Side chains at the interface of a minibinder and a DUF6578 protein

An arginine on a loop stands out in this site on the target, a DUF6578 domain-containing protein from Nocardiopsis. The site also includes a short helical stretch, several strand residues and two tryptophans. The binder is a helical miniprotein of 89 residues. All structures and binding effects described here come from computation, not from experiment.

Target sequence: MRTGTAKGTAVVWVESLRLQCCGDPFSVGAQVEWYLLPAEPGDRAWLGEILDRRTLAGITHRQEHHAGSQEPEAVAGTVRRIRVVRCRYAEVRGSAQRALRPVPESTELAEASHVHGWESSAEGAQVVGYLVDLETAD

Starting binder: PLSDKELFEVGLELAKAIKEGAPEEEIRALANKIRDNSTPQSLAAVAEDLAGEISEEESKEVIKELVKNGVDAQALQVVYNLFEEKFNQ

A model of the two together, with the target as the first chain:
């Protein structure tokens, strides 16, 4: 039996601020139980300012952060891969008030085995979130 | 929506409530008021002013409460970056 065709796989966007405030650290190989929502067009529009097209197309879900919305069921899974996403932000010149936008050329993805939300910046690029490959049970 | 001045005052009130250990219901109401009456632009403007009035630890606690209460993540990433810039001078 081909186990890969029977198992679910998700690529989950996890926001760094959510992990800092409210989440538990996690590692490759860990079992987690997360509330997941499908990535919607609005999520993809925002993430498209940060991520290249191939990476963006691979994202299937985002981790839910809102109390009081209609809650999805928790999804149990095993963390298979973690990529830390870093990006610089810069002022938009000519704005009457400060408007910071991501600098897409600055985006760096780095493999990690463990994350806690407080990973340091690298060359001015700050952690904005994580791409987590999650293997879900059938 | 609240003016920037009004939003700033709510932000200060939120920081004070957290520091003083106010009831969770009061803290949530303040965070919700910010969520419901702000834009990314007003949050950024208020963040710059607020950074001059609160400590770095207080700023982290404010951000935590705003995240818990559903303030837009992209807007809060900007606020976080502004706080980091101020406190790392």
């Amino acid at each position: 039996m081909r186990t890969g065709t029977a198992k679910g796989t998700a690529v989950v966007w996890v926001e760094s601020l959510r992990l800092q405030c409210c989440g538990d650290p996690f590692s490759v190989g860990a079992q987690v139980e997360w509330y997941l929502l499908p990535a919607e067009p609005g999520d993809r529009a925002w993430l498209g300012e940060i991520l290249d097209r191939r990476t963006l197309a691979g994202i299937t879900h985002r981790q839910e952060h809102h109390a009081g919305s209609q809650e999805p069921e928790a999804v149990a899974g095993t963390v298979r891969r973690i990529r830390v996403v870093r990006c610089r932000y810069a002022e938009v010149r000519g704005s009457a008030q400060r408007a910071l936008r991501p600098v897409p050329e600055s985006t760096e993805l780095a493999e990690a085995s463990h994350v806690h939300g407080w990973e340091s910046s690298a060359e001015g690029a700050q952690v904005v979130g994580y791409l987590v490959d999650l293997e879900t049970a059938d | 929506p609240l003016s920037d001045k009004e939003l700033f005052e709510v932000g200060l009130e939120l920081a004070k409530a957290i520091k003083e250990g106010a009831p969770e219901e009061e803290i949530r109401a303040l965070a919700n008021k910010i969520r419901d009456n702000s834009t990314p632009q007003s949050l950024a403007a208020v963040a710059e002013d607020l950074a001059g009035e609160i400590s770095e630890e207080e700023s982290k606690e404010v951000i935590k409460e705003l995240v818990k209460n559903g303030v837009d993540a992209q807007a809060l990433q900007v606020v976080y970056n502004l706080f980091e810039e101020k406190f790392n001078q």

At the start, the binder's Glu48 and Glu85 form salt bridges with that arginine, Arg98. Binder helix 4 lies against target Leu17, Arg18 and Cys21, while helix 5 reaches target Trp46, Tyr89 and Leu100. Every mutation is in the binder, and each mutant is compared with the working design, the best one so far.

Q: What does glutamine in place of Tyr80, on helix 5, do?

A: Computed binding goes up. The tyrosine rests against target Leu17, whereas the glutamine hydrogen-bonds to target Gln20. Binder Gln77 also gains hydrogen bonds to target Gln126 and Val127, though binder Ala73 slips away from target Glu15. A slimmer, polar side chain probably suits this spot. This mutant becomes the working design.

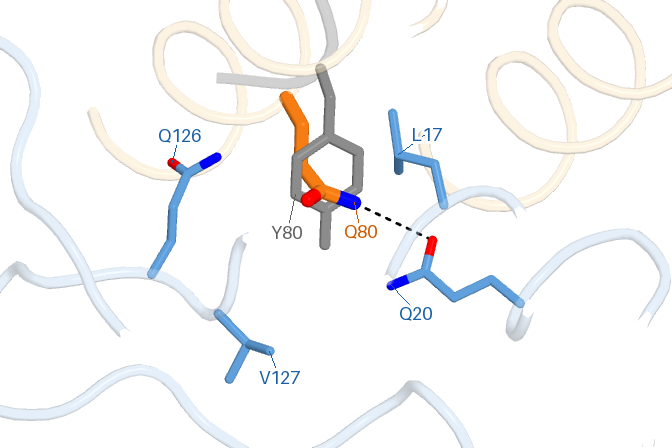
Glutamine (orange) in place of Tyr80 (gray), with target Leu17, Gln20, Gln126 and Val127 in blue. The close-ups each come from a single predicted structure, whose polar contacts are dashed; some don't hold up in repeat predictions, and the text doesn't count them.

Q: How does leucine in place of Ala73, on the same helix, fare?

A: It brings a large predicted gain. Alanine only grazes target Glu15 and Leu17, but leucine fits against both and against target Arg18, apparently filling empty space with nonpolar surface. Binder Lys68 picks up target Cys21, while the backbone of binder Gln77 loses its bond to target Gln126. The leucine is kept.

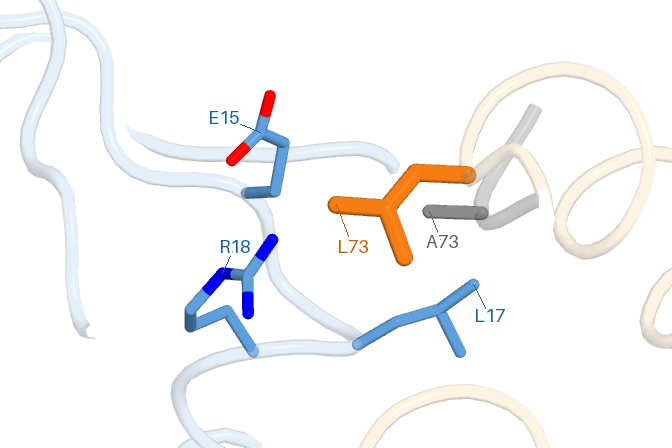
Leucine in place of Ala73, with target Glu15, Leu17 and Arg18.

Q: What about isoleucine in place of the neighboring Gln74?

A: This mutant is predicted to bind far worse. Either residue touches target Trp46, but binder Glu85 loses its salt bridge to target Arg98 and binder Lys64 leaves target Trp118. A new hydrogen bond from binder Gln77 to target Ser16 does not compensate. Branching near the backbone may shift how the helix sits. Gln74 stays.

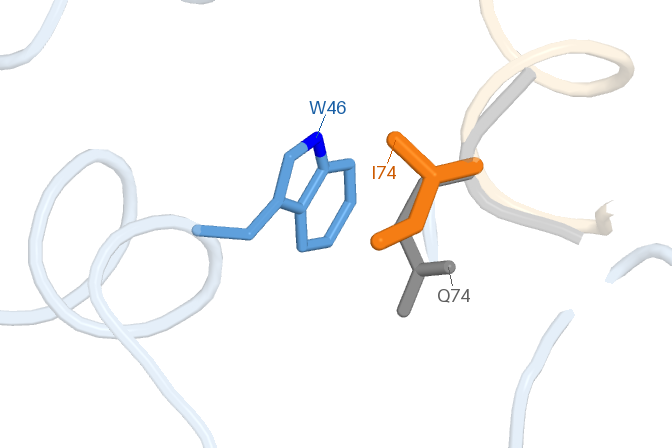
Isoleucine in place of Gln74, beside target Trp46.

Q: What follows from valine in place of Asn81, also on helix 5?

A: Computed binding drops steeply. Asparagine contacts target Tyr89 and hydrogen-bonds to target Gln126, a bond that valine's side chain cannot make. That may matter in this setting, but the mutant cannot be placed reliably on the target, so the cause is uncertain. The working design is unchanged.

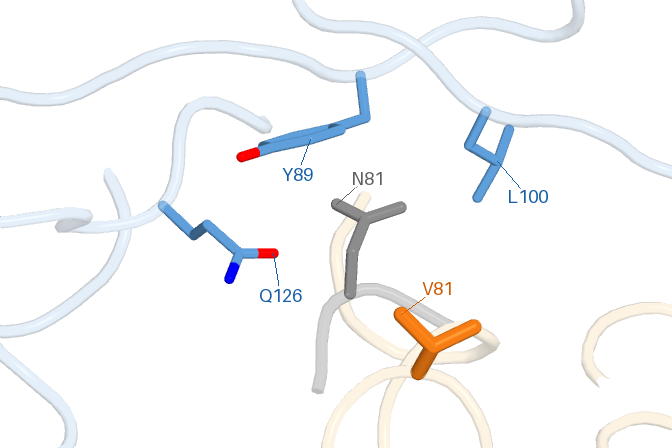
Valine in place of Asn81, overlaid on the working design's pose, with target Tyr89, Leu100 and Gln126.

Q: How does isoleucine in place of Leu82, one residue along, compare?

A: Predicted binding is about level. Isoleucine keeps the contact with target Leu100 but not the one with target Arg98, and binder Leu73 loses touch with target Leu17. Either nonpolar shape seems acceptable here. The mutant is not adopted.

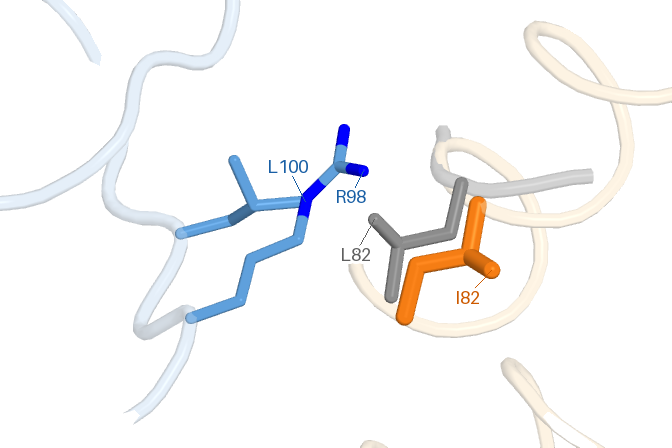
Isoleucine in place of Leu82, with target Arg98 and Leu100.

Q: What happens with valine in place of Gln77, on helix 5?

A: The mutation is predicted to weaken binding. Glutamine spans target Leu17, Tyr89 and Val128 and hydrogen-bonds to the backbone of target Val127. Valine reaches only Tyr89, which suggests that length and a polar tip are useful here. Binder Lys64 and Glu84 also lose their links to target Trp118 and Ser121, respectively. Gln77 remains.

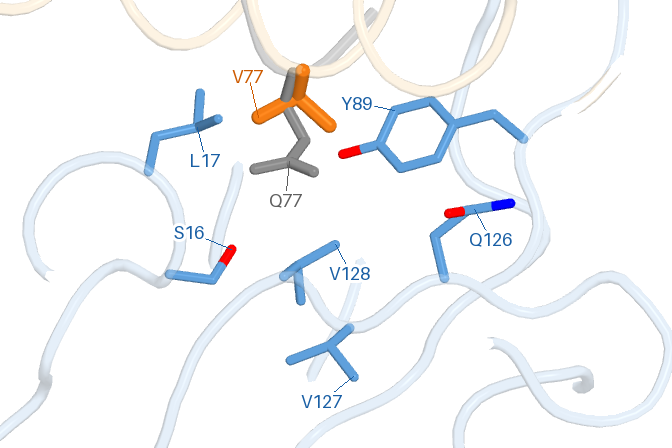
Valine in place of Gln77, with target Ser16, Leu17, Tyr89, Gln126, Val127 and Val128.

Q: What is the effect of asparagine in place of Gln74?

A: There is a predicted loss. The shorter amide adds a hydrogen bond to target Trp46, yet the bonds from binder Gln77 to target Val127 and from binder Glu84 to target Ser121 disappear. Reaching the tryptophan with a shorter side chain may pull the helix out of position. The mutation is dropped.

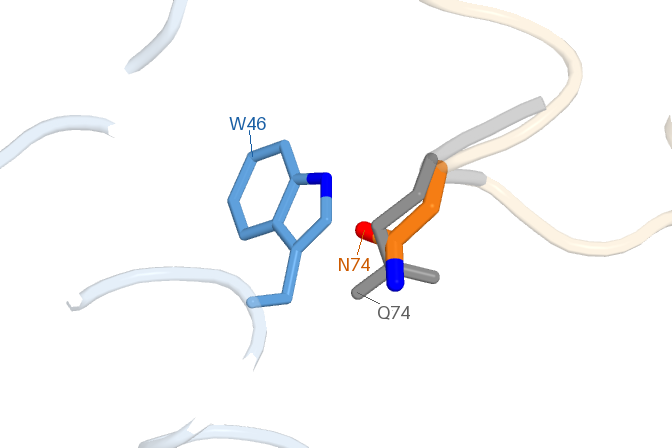
Asparagine in place of Gln74, beside target Trp46.

Q: What comes of combining aspartate in place of Glu48 (helix 3), leucine in place of Lys68 (helix 4) and aspartate in place of Gln74?

A: Computed binding goes far down. Locally, little looks amiss: Asp48 keeps the salt bridge to target Arg98, Leu68 touches target Cys21 and Cys22, and Asp74 hydrogen-bonds to target Trp46. Elsewhere, binder Lys64, Leu73 and Glu84 lose contacts. The shortening at position 74 echoes the asparagine mutant, but no single mutation can be blamed, and none is kept.

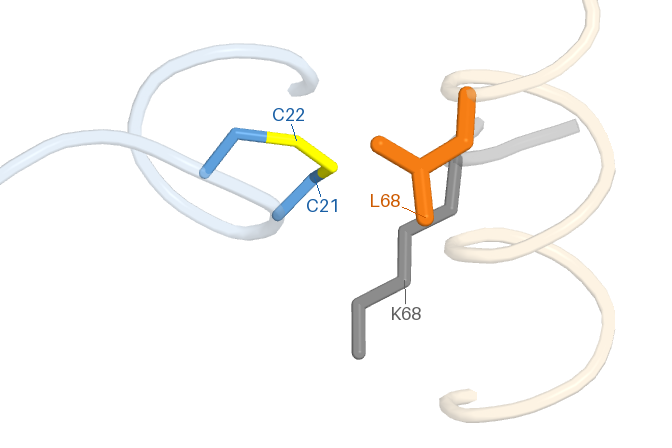
Leucine in place of Lys68, with target Cys21 and Cys22.

Q: How does helix 5 fare with aspartate in place of Leu73, tryptophan in place of Gln74 and asparagine in place of Gln77?

A: The predicted loss is large, and no dependable bound structure emerges. The replaced residues cover target Glu15, Leu17, Arg18, Trp46 and Tyr89, among others. Changing charge, bulk and reach together plausibly disrupts that whole patch. All three mutations are discarded.

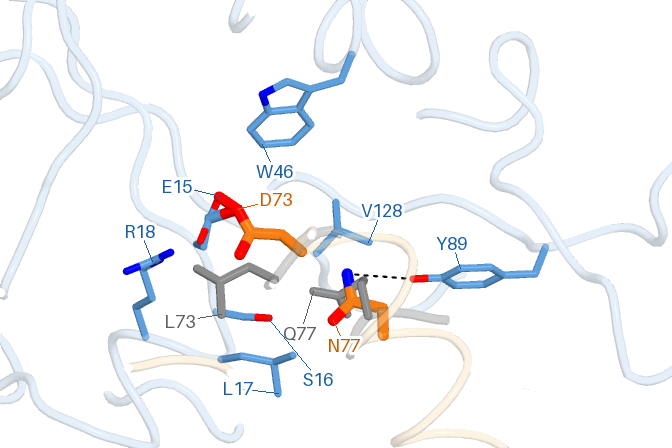
Asparagine in place of Gln77 and aspartate in place of Leu73, with target residues including Glu15, Leu17, Arg18 and Tyr89.

Q: And lysine in place of Gln74?

A: Computed binding hardly moves. Lysine lies against target Trp46 as glutamine does, although binder Lys68 loses target Cys21. Set beside isoleucine and asparagine, this suggests that the position prefers a long, flexible side chain with a polar end. The working design stands.

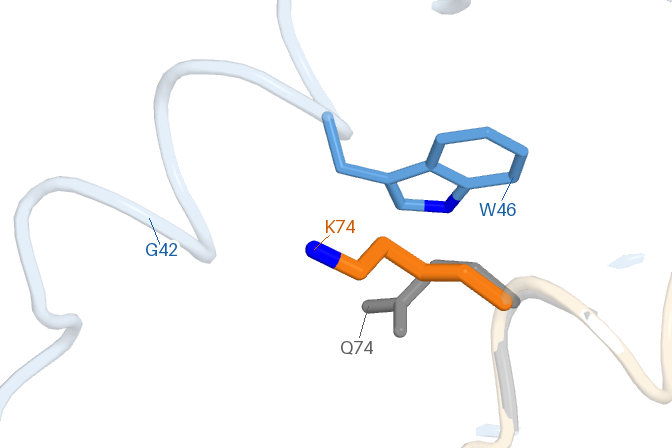
Lysine in place of Gln74, with target Gly42 and Trp46.

Q: What does tyrosine in place of Lys68 do on helix 4?

A: The mutant is predicted to bind worse. Both side chains touch target Cys21 and nothing else shifts, so the contacts offer no explanation. Lys68 is retained.

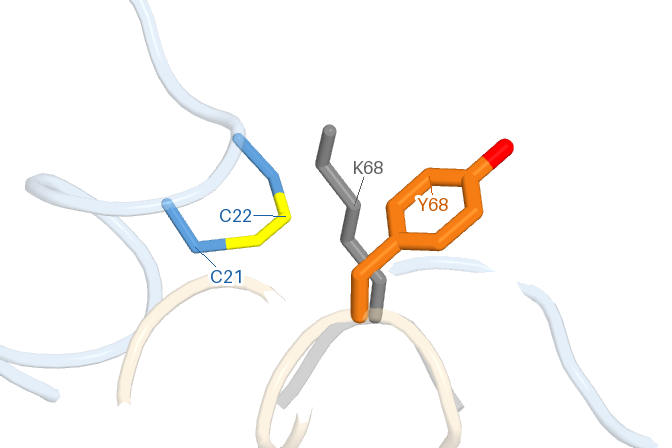
Tyrosine in place of Lys68, with target Cys21 and Cys22.

Q: What about tyrosine in place of Glu84, late in helix 5?

A: Predicted binding is essentially unchanged. Tyrosine reproduces the glutamate's hydrogen bond to target Ser121 and its contact with target Gln126, so the negative charge seems dispensable. Binder Lys68, Gln77 and Asn81 lose interactions at no evident net cost. Glu84 stays.

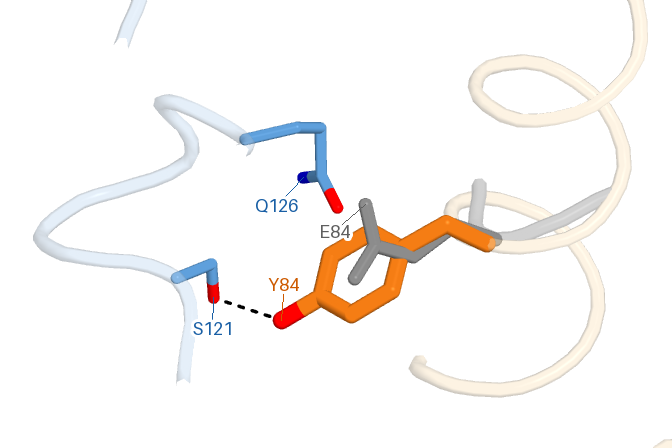
Tyrosine in place of Glu84, with target Ser121 and Gln126.

Q: What results from glycine in place of Glu48 together with aspartate in place of both Gln80 and Asn81?

A: Computed binding falls sharply, and the binder's placement becomes uncertain. Glycine cannot form the salt bridge to target Arg98 and tends to loosen helices. The aspartates put adjacent negative charges where neutral amides bond to target Gln20 and Gln126. Any of these could contribute, and the mutant is set aside.

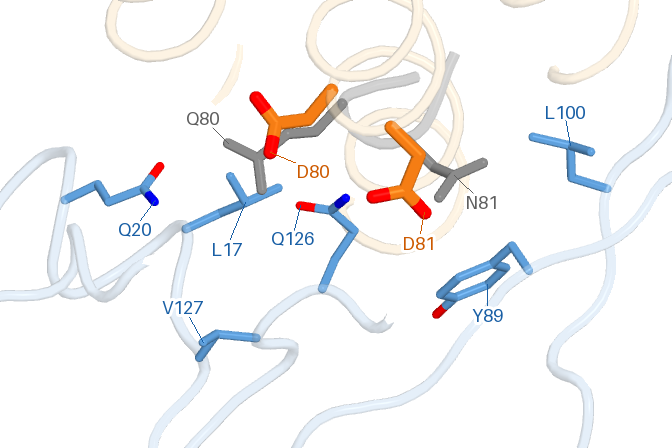
Aspartate in place of Gln80 and Asn81, with target Leu17, Gln20, Tyr89, Leu100, Gln126 and Val127.

Q: What results from arginine in place of Gln74, valine in place of Asn81 and isoleucine in place of Leu82?

A: Together they are predicted to strengthen binding. Arg74 lies against target Trp46 and extends to hydrogen-bond with the backbone of target Gly42. Val81 gives up the hydrogen bond to target Gln126 but still touches it and target Tyr89, and adds target Leu100, which Ile82 also contacts. Binder Gln77 loses target Leu17 and Val127.

Alone, the valine gives a large predicted loss and the isoleucine no change, so a mutation's effect depends on its neighbors. Arginine may provide an anchor that lets valine settle, but it is never tested alone. All three enter the working design.

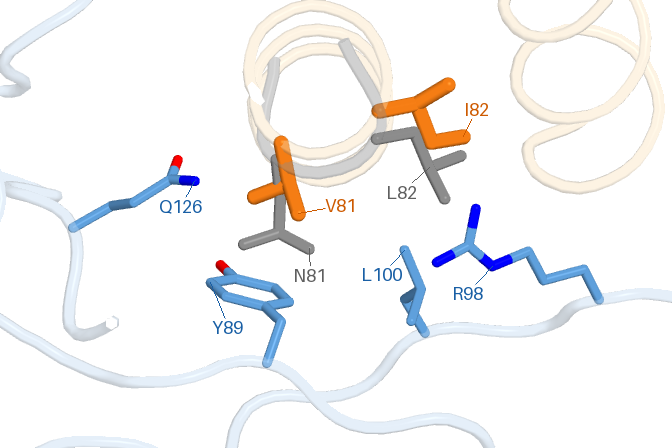
Valine in place of Asn81 and isoleucine in place of Leu82, with target Tyr89, Arg98, Leu100 and Gln126.

Q: How does tyrosine in place of Lys64, on helix 4, compare?

A: It is predicted to weaken binding greatly. The ring touches target Cys21 as lysine does, but binder Val67 loses target Arg18. Its bulk may nudge the helix away, though so small a change in contacts hardly explains the size of the effect. Lys64 remains.

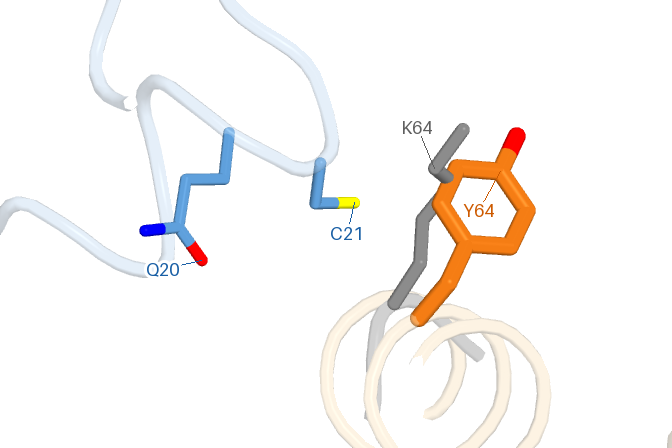
Tyrosine in place of Lys64, with target Gln20 and Cys21.

Q: What happens with tyrosine in place of Gln41 (helix 3), tryptophan in place of Lys64 and glutamate in place of Arg74?

A: A large predicted loss follows, with no trustworthy model of the complex. Gln41 only brushes target Gln97. Position 64 again receives a bulky ring, and glutamate cannot donate arginine's hydrogen bond to the backbone of target Gly42. These are plausible causes, but they cannot be separated. None of the mutations is carried forward.

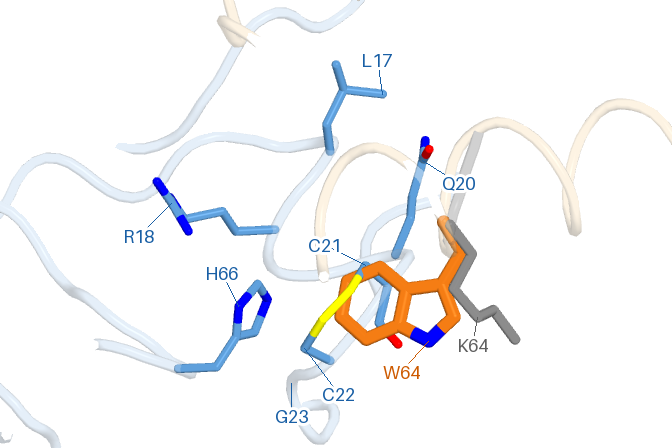
Tryptophan in place of Lys64, overlaid on the working design's pose, with target residues including Leu17, Gln20, Cys21 and Cys22.

The best design overall carries Leu73, Arg74, Gln80, Val81 and Ile82. It is predicted to bind far better than the start, and its interface is modelled with confidence.

Final binder: PLSDKELFEVGLELAKAIKEGAPEEEIRALANKIRDNSTPQSLAAVAEDLAGEISEEESKEVIKELVKNGVDLRALQVVQVIFEEKFNQ

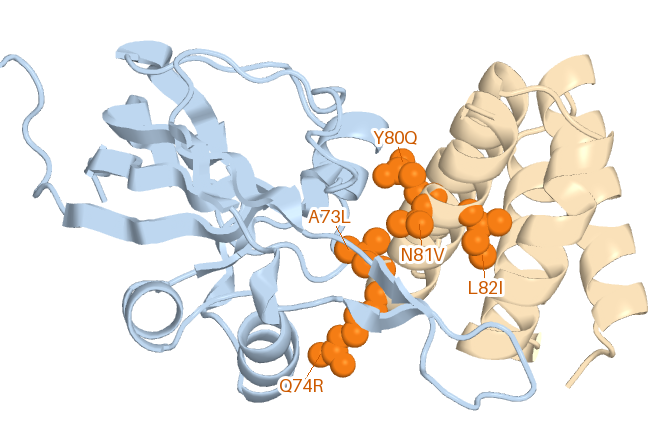
The final complex, with the target pale blue, the binder pale orange and the side chains that differ from the start as orange spheres.

The predictions favor a binder whose helix 5 carries most of the interface. Position 73 wants a leucine-sized nonpolar group against target Glu15, Leu17 and Arg18. Position 74 suits a long side chain with a polar or positive tip beside target Trp46. Glutamine serves at 77, against the target's strands, and at 80, facing target Gln20. Nonpolar residues at 78, 81 and 82 cover target Tyr89 and Leu100, although valine at 81 is favored only in company with Arg74 and Ile82. Around this core, binder Glu48 and Glu85 pair with target Arg98, and binder Lys64, Val67 and Lys68 meet target Cys21. The predictions argue against aromatic rings at 64 and 68, short or beta-branched side chains at 74 and 77 and, less certainly, aspartates along the binding face of helix 5.